# Shaping a Nanobody Interface with Cytidine Deaminase

A loop proline, surrounded by aromatic side chains from a nanobody, lay at the centre of this site on cytidine deaminase. Every structure and binding effect described here was computed, not measured.

Target sequence: MNRQELITEALKARDMAYAPYSKFQVGAALLTKDGKVYRGCNIENAAYSMCNCAERTALFKAVSEGDTEFQMLAVAADTPGPVSPCGACRQVISELCTKDVIVVLTNLQGQIKEMTVEELLPGAFSSEDLHDERKL

Starting nanobody: QVQLVESGGGLVQAGGSLRLSCAASGFTDDFYWDAWFRRAPGKEREFVAYINEKLGMIEYTDSVKGRFTISRDHAKNTVSLQMNSLRPEDTAVYYCAKYAYEPSTTEIYWGQGTRVTVSA

Here is the predicted structure of the unmutated complex.
Amino acid sequence: MNRQELITEALKARDMAYAPYSKFQVGAALLTKDGKVYRGCNIENAAYSMCNCAERTALFKAVSEGDTEFQMLAVAADTPGPVSPCGACRQVISELCTKDVIVVLTNLQGQIKEMTVEELLPGAFSSEDLHDERKL
Amino acid sequence: QVQLVESGGGLVQAGGSLRLSCAASGFTDDFYWDAWFRRAPGKEREFVAYINEKLGMIEYTDSVKGRFTISRDHAKNTVSLQMNSLRPEDTAVYYCAKYAYEPSTTEIYWGQGTRVTVSA
């Protein structure tokens, strides 16, 4: 399973989105270290706090099946450039993925942005707020 | 009806700054996504930046990250692109766009463009 094949899985997952409120459909595909693929899509709720993003759906499926070691996560949406995960999804990715996991962000026009999980959350308030303030 | 008008383009020396603005009229809700694209001479239109503050989604093309800042003024219904540390390769016509999503289609509204020229 290569990067492009995983992006194709994310695009297929996007078609299954339940997004009646935002109309914004997102798909994700998570590749485990042993080659298994979990798809996810965003699933919205009228109680907005209950909404579930595509990335989280894929990660929760994998973990609930006992798969916890990952190598790549692809995310796709119809955005002007590569899709950017929201802050809540970045936190879940950071919790469940090792820092070296590759996150592939793409759109429907084939634009791609690759980053590591570490790069995805470099400005997270928790990392900068908690330990770097002591150096002053 | 639905209209996007860019402003703020012009001639600037390398290392200088410009602020582009996009005024929107005729839009009836704020579920739209705002974006900037550009077209350099002899090239295809390329993505520059997009924003949706409600979803916390902001992104830039790599060549402008750290130099350009996209922002939205909710009260004035405008989107801006602050362009710092300009380079000759940033010379282009800049277009604002609004994306409106439906389950099976995306409607894209375009401005007419504003010209930015960066001299060496």

That proline was target Pro80, and the site extended to a neighbouring loop carrying Lys23 and Phe24 and a strand carrying Lys113. Numbering runs sequentially along each chain, not by an antibody scheme. Each design was built from and compared with the current lead, initially the starting nanobody.

## 1. Trp33Thr and Thr106Ser

Trp33Thr with Thr106Ser was, by prediction, a heavy loser for binding. In CDR1, Trp33 had rested against target Phe24 and Thr79, while Thr106 in CDR3 had hydrogen-bonded to target Asp78. The variant could not be placed reliably. Losing the broad indole ring was a plausible cause, although the mutations were not separated.

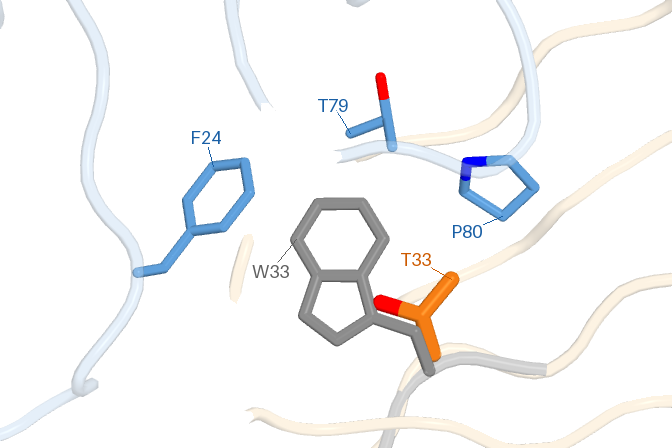
Trp33Thr is overlaid on the earlier pose, with the old side chain gray, the new one orange, and target Phe24, Thr79 and Pro80 blue. Dashes in these pictures mark polar contacts in a single prediction; a bond that most other predictions lack is treated as absent in the text.

## 2. Trp33Ser and Tyr101Leu

Engineered into the current lead, Trp33Ser and Tyr101Leu greatly loosened predicted binding. Tyr101 in CDR3 had contacted target Lys23, Phe24 and Asp78 and hydrogen-bonded to the Asp78 backbone. Both mutations removed aromatic neighbours of target Phe24, perhaps explaining why no dependable pose emerged.

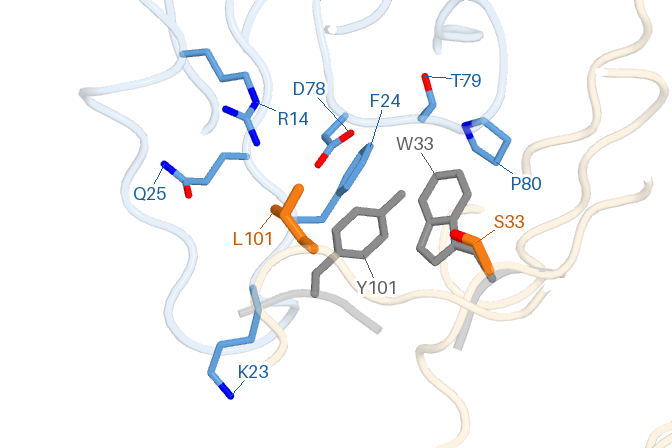
Trp33Ser and Tyr101Leu are overlaid on the earlier pose near target Lys23, Phe24, Asp78 and Thr79.

## 3. Trp33Asn

With Trp33Asn, the nanobody was predicted to bind far less readily, and its placement became uncertain. This mutation isolated position 33. A small polar amide probably could not replace the flat surface that had spanned target Phe24 and Thr79.

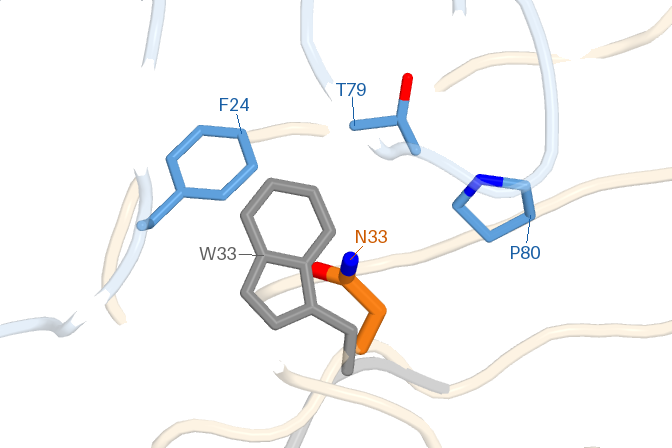
Trp33Asn is overlaid on the earlier pose beside target Phe24, Thr79 and Pro80.

## 4. Glu59Lys

Relative to the current lead, Glu59Lys made a much poorer predicted binder. Glu59 in CDR2 had touched target Ser84 and formed a salt bridge with target Lys113. No trustworthy pose remained. Lysine removed a hydrogen-bond acceptor and reversed the charge, both plausibly unfavourable beside a serine and another lysine.

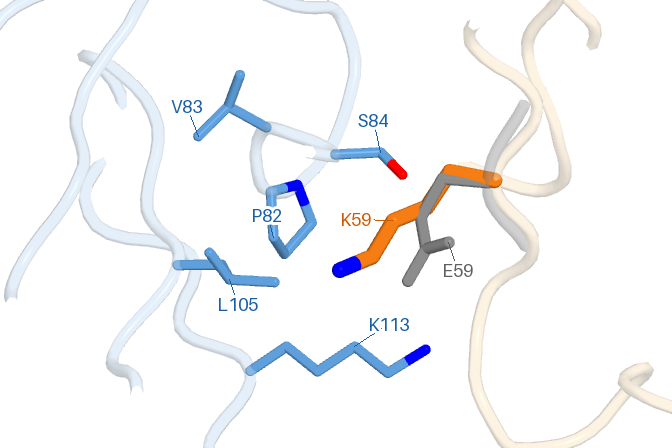
Glu59Lys is overlaid on the earlier pose near target Val83, Ser84 and Lys113.

## 5. Tyr50Phe and Leu55Asp

The nanobody bearing Tyr50Phe and Leu55Asp was expected to stick far worse than the current lead. In CDR2, Tyr50 had covered target Thr79, Pro80 and Gly81 and hydrogen-bonded to the backbone of Pro82 and Ser84. Leu55 had only grazed target Phe24 and Cys86. The pair removed a hydroxyl and added a charge near nonpolar groups, but it gave no reliable pose, and neither change could be singled out.

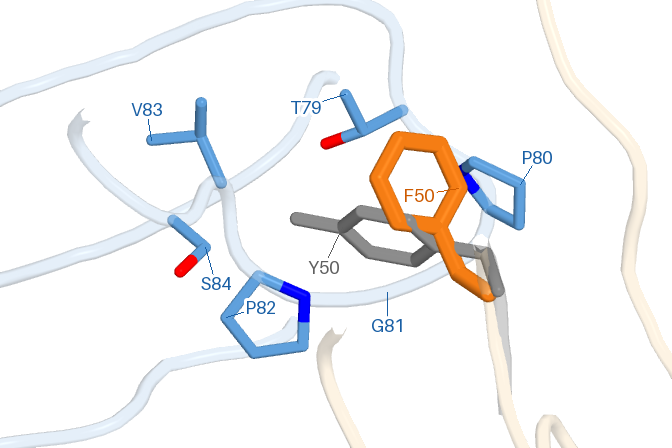
Tyr50Phe is overlaid on the earlier pose along target Thr79 through Ser84.

## 6. Tyr99Trp and Pro103Gly

When Tyr99Trp and Pro103Gly were introduced into CDR3, predicted binding improved, and this design became the current lead. Tyr99 had met target Pro80, whereas the larger Trp99 also reached Thr79. Gly103 largely gave up the proline's contact with target Lys23.

Elsewhere, binder Trp33 gained target Pro80, while binder Tyr50, Met57 and Tyr101 lost packing against target Thr79, Phe24 and Asp78, respectively. Broader aromatic coverage of the proline loop may have helped, as may glycine's flexibility.

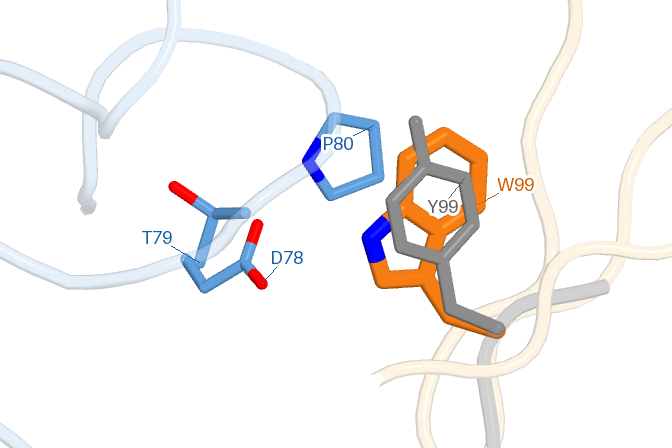
Tyr99Trp is shown beside target Asp78, Thr79 and Pro80.

## 7. Tyr101Thr

Tyr101Thr was a loser for predicted binding. The tyrosine had lain against target Lys23 and Phe24 and hydrogen-bonded to the Asp78 backbone, whereas threonine merely packed against Asp78. Binder Tyr50 and Met57 recovered their earlier contacts, and Trp99 gained a hydrogen bond to target Asp78. These gains apparently did not replace a side chain long enough to bridge both target loops.

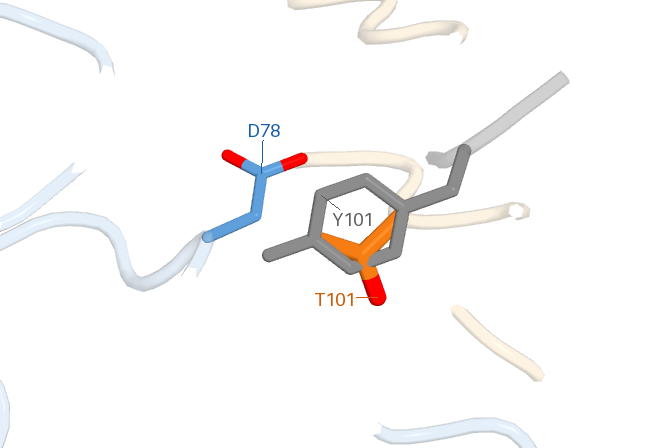
Tyr101Thr is shown near target Asp78, with the old binder laid onto the new pose.

## 8. Tyr50Gln and Ile58Leu

Built into the current lead, Tyr50Gln and Ile58Leu sharply loosened modelled binding. The pose changed: Gln50 left the tyrosine's place at target Pro80 and Gly81, contacting Cys86 and hydrogen-bonding to the backbone of Gly87 and Ala88. In CDR2, Ile58 had lacked a steady partner, and Leu58 only brushed target Tyr48. The ring at position 50 may have helped set the binding orientation.

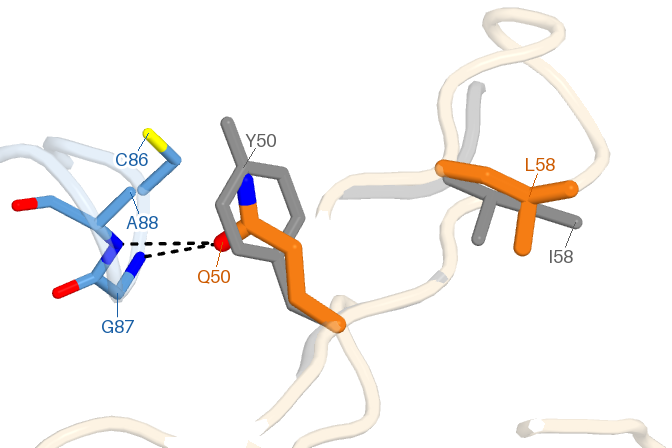
Tyr50Gln and Ile58Leu appear with target Cys86, Gly87 and Ala88, with the old binder laid onto the new pose.

## 9. Trp33Ala

Carrying Trp33Ala, the nanobody was computed to bind much less readily. In the current lead, Trp33 contacted target Phe24, Thr79 and Pro80; with alanine, no convincing complex formed. A small nonpolar group thus fared poorly, as the polar ones had, suggesting a need for size and shape.

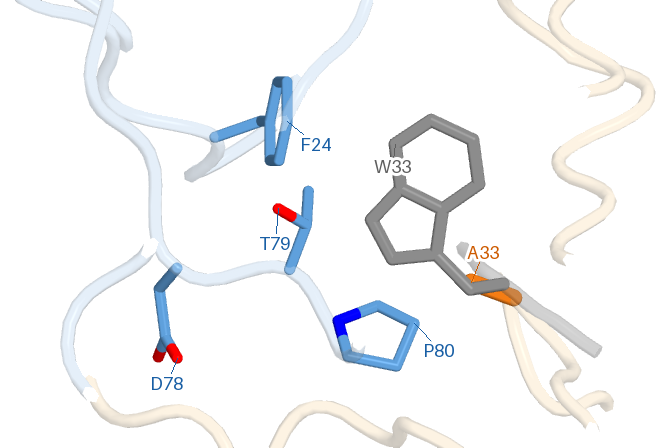
Trp33Ala is shown with target Phe24, Asp78, Thr79 and Pro80.

## 10. Tyr50Gln and Met57Tyr

Compared with the current lead, Tyr50Gln and Met57Tyr made a poorer predicted binder. The pose shifted again, and Gln50 made the same contacts as in design 8. Met57 in CDR2 had skimmed target Ser84, Pro85 and Cys86, whereas Tyr57 packed against and hydrogen-bonded to target Glu44. That interaction may have softened the loss. The recurring shift pointed to the shared glutamine, although it was never tested alone.

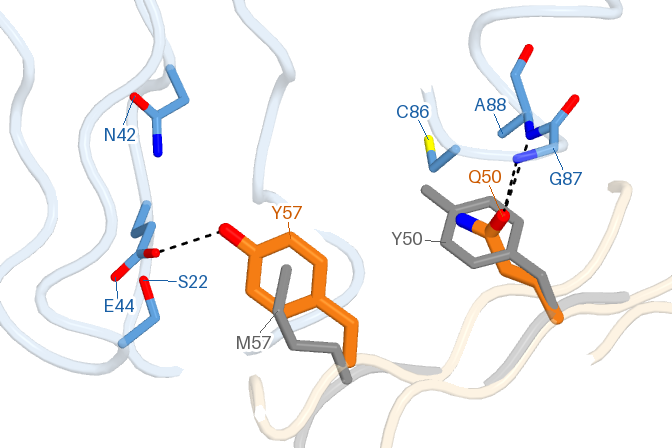
Tyr50Gln and Met57Tyr appear with target Glu44, Cys86, Gly87 and Ala88, with the old binder laid onto the new pose.

## 11. Tyr50Gly

The nanobody bearing Tyr50Gly was predicted to stick far worse than the current lead, and it had no dependable placement. Glycine removed both the ring over target Pro80 and Gly81 and the hydroxyl, probably leaving a gap in the interface.

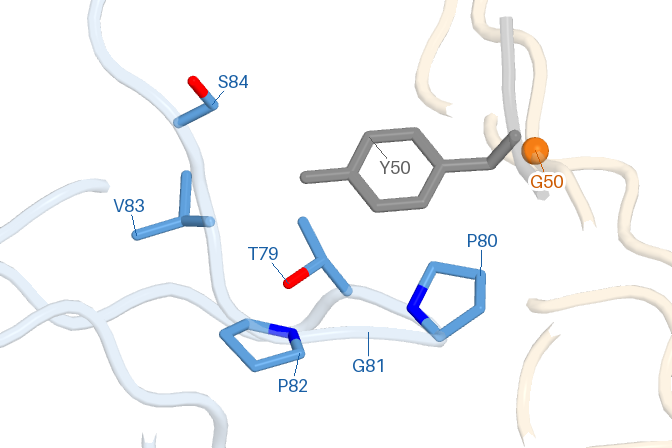
Tyr50Gly is shown along target Thr79 through Ser84.

## 12. Ser104Tyr

When Ser104Tyr was introduced, computed binding improved, and the mutation joined the current lead. Ser104 in CDR3 had scarcely reached target Gln25. Tyrosine lay against target Ala19, Lys23 and Gln25 and hydrogen-bonded to the Ala19 backbone. A long ring with a polar tip seemed well suited to this underused edge of the site.

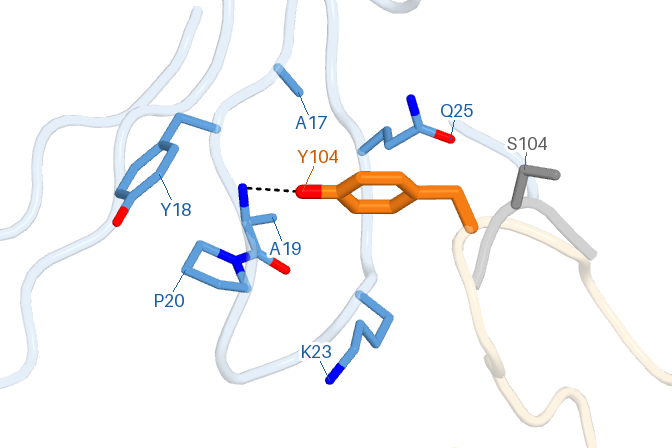
Ser104Tyr is shown with target Ala19, Lys23 and Gln25.

## 13. Tyr50Phe

Tyr50Phe was a winner for predicted binding and was carried forward. Phenylalanine kept target Pro80 and Gly81 and gained Val83, while giving up Pro82 packing and the backbone hydrogen bonds. Binder Trp33 also reached target Val83, and framework Phe47 exchanged target Pro80 for Pro82. Binder Glu59 lost its salt bridge to target Lys113 but gained a hydrogen bond to the Ser84 backbone.

The ring therefore seemed to matter more than its hydroxyl. The loss in design 5 probably reflected Leu55Asp or the earlier sequence background.

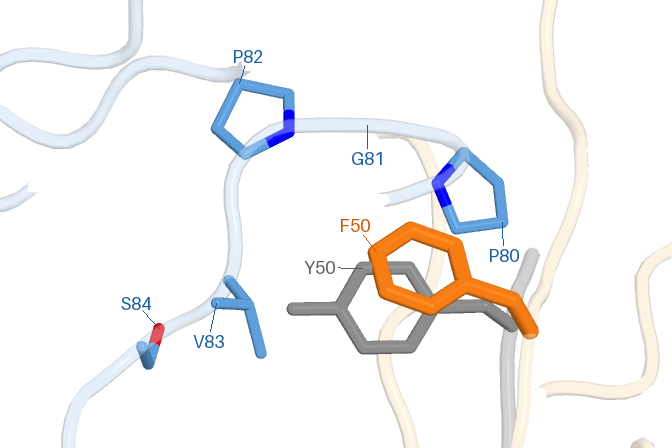
Tyr50Phe is shown along target Pro80 through Ser84.

## 14. Phe50Tyr and Tyr101Leu

Engineered into the current lead, Phe50Tyr and Tyr101Leu loosened predicted binding. Tyr50 traded target Val83 for Thr79 without recovering its hydrogen bonds. Leu101 retained target Lys23 but lost Phe24 and the bond to the Asp78 backbone. Among other shifts, binder Leu55 and Met57 settled against target Phe24, and Trp33 lost target Val83. Designs 7 and 13 suggested that both mutations contributed.

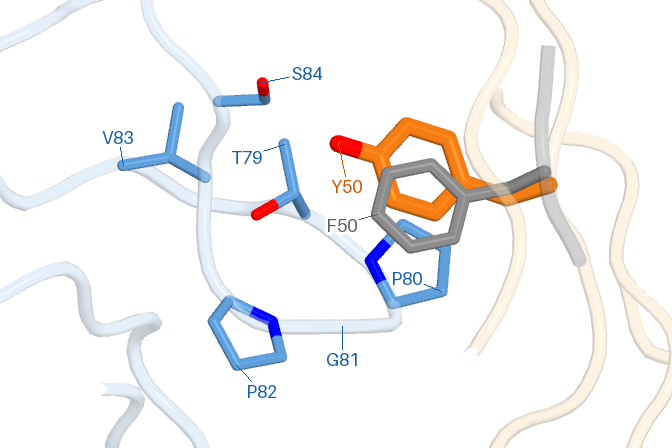
Phe50Tyr is shown along target Thr79 through Ser84.

## 15. Trp99Val

With Trp99Val, the nanobody was expected to bind far less readily. The indole had covered target Thr79 and Pro80, and without it no reliable pose was found. Valine, although hydrophobic, was probably too short to reach a proline that both tyrosine and tryptophan had contacted.

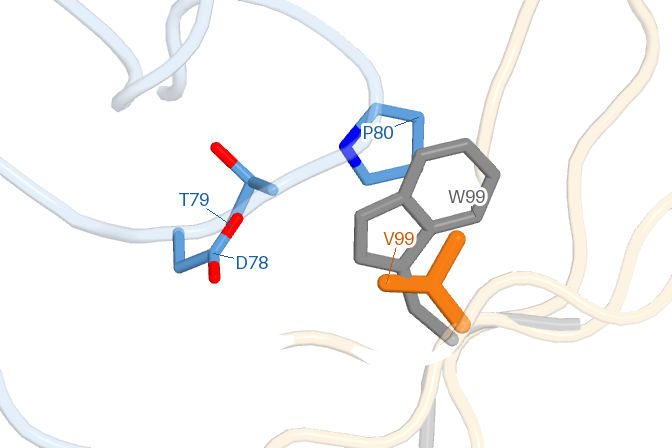
Trp99Val is overlaid on the earlier pose beside target Asp78, Thr79 and Pro80.

## 16. Phe31Leu

Relative to the current lead, Phe31Leu made a far poorer predicted binder. Phe31 in CDR1 had contacted target Ser22 and Phe24, but leucine kept only Ser22. Binder Leu55 picked up target Phe24, yet its aliphatic side chain apparently could not substitute for contact between aromatic rings.

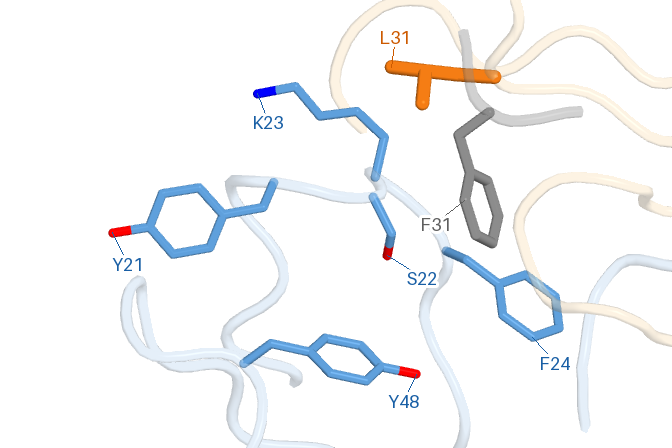
Phe31Leu is shown near target Ser22, Lys23 and Phe24.

## 17. Glu59Leu

The nanobody bearing Glu59Leu was modelled to stick much worse than the current lead, with no credible pose. Glu59 had packed against target Val83 and Ser84 and hydrogen-bonded to the serine's backbone and side chain. Since the current lead already lacked the Glu59 salt bridge, losing a polar partner for target Ser84 offered an explanation that fitted both leucine and lysine.

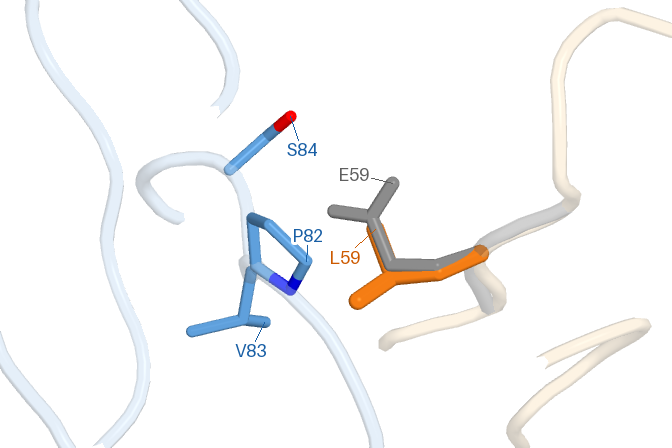
Glu59Leu is overlaid on the earlier pose beside target Pro82, Val83 and Ser84.

## What the target wants from a binder

Design 13 was the best overall. It carried Tyr50Phe, Tyr99Trp, Pro103Gly and Ser104Tyr and was predicted to bind far better than the start, with a confidently modelled interface.

Final sequence: QVQLVESGGGLVQAGGSLRLSCAASGFTDDFYWDAWFRRAPGKEREFVAFINEKLGMIEYTDSVKGRFTISRDHAKNTVSLQMNSLRPEDTAVYYCAKWAYEGYTTEIYWGQGTRVTVSA

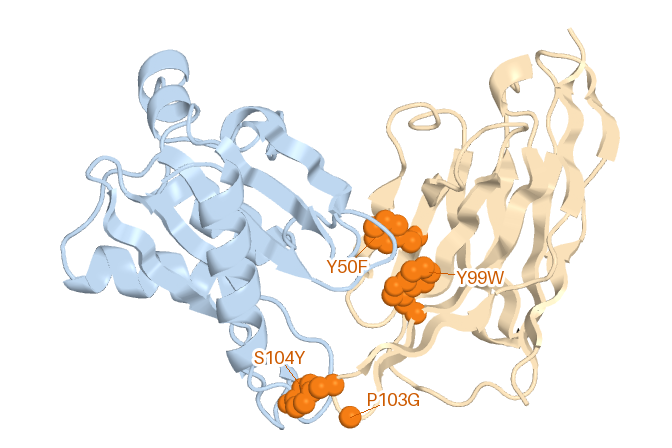
The final complex is shown with the target pale blue, the binder pale orange, and side chains that differ from the start as orange spheres.

The predictions favoured an aromatic enclosure around target Pro80 and its loop, built from binder Trp33, Phe50 and Trp99, alongside Ala35, Phe37 and Phe47. On the neighbouring loop, they favoured binder Phe31 and Tyr101 against target Phe24, with Tyr104 reaching target Ala19. Polar contacts completed the interface, notably binder Glu59 with target Ser84. Binder Thr106 also bonded to target Asp78, and binder Asp62 paired with target Lys113, although neither was tested alone.

The predictions disfavoured smaller, nonaromatic residues at binder positions 31, 33, 50, 99 and 101, and a positive or nonpolar replacement for Glu59. They preferred broad rings across both target loops, with phenylalanine over tyrosine at position 50.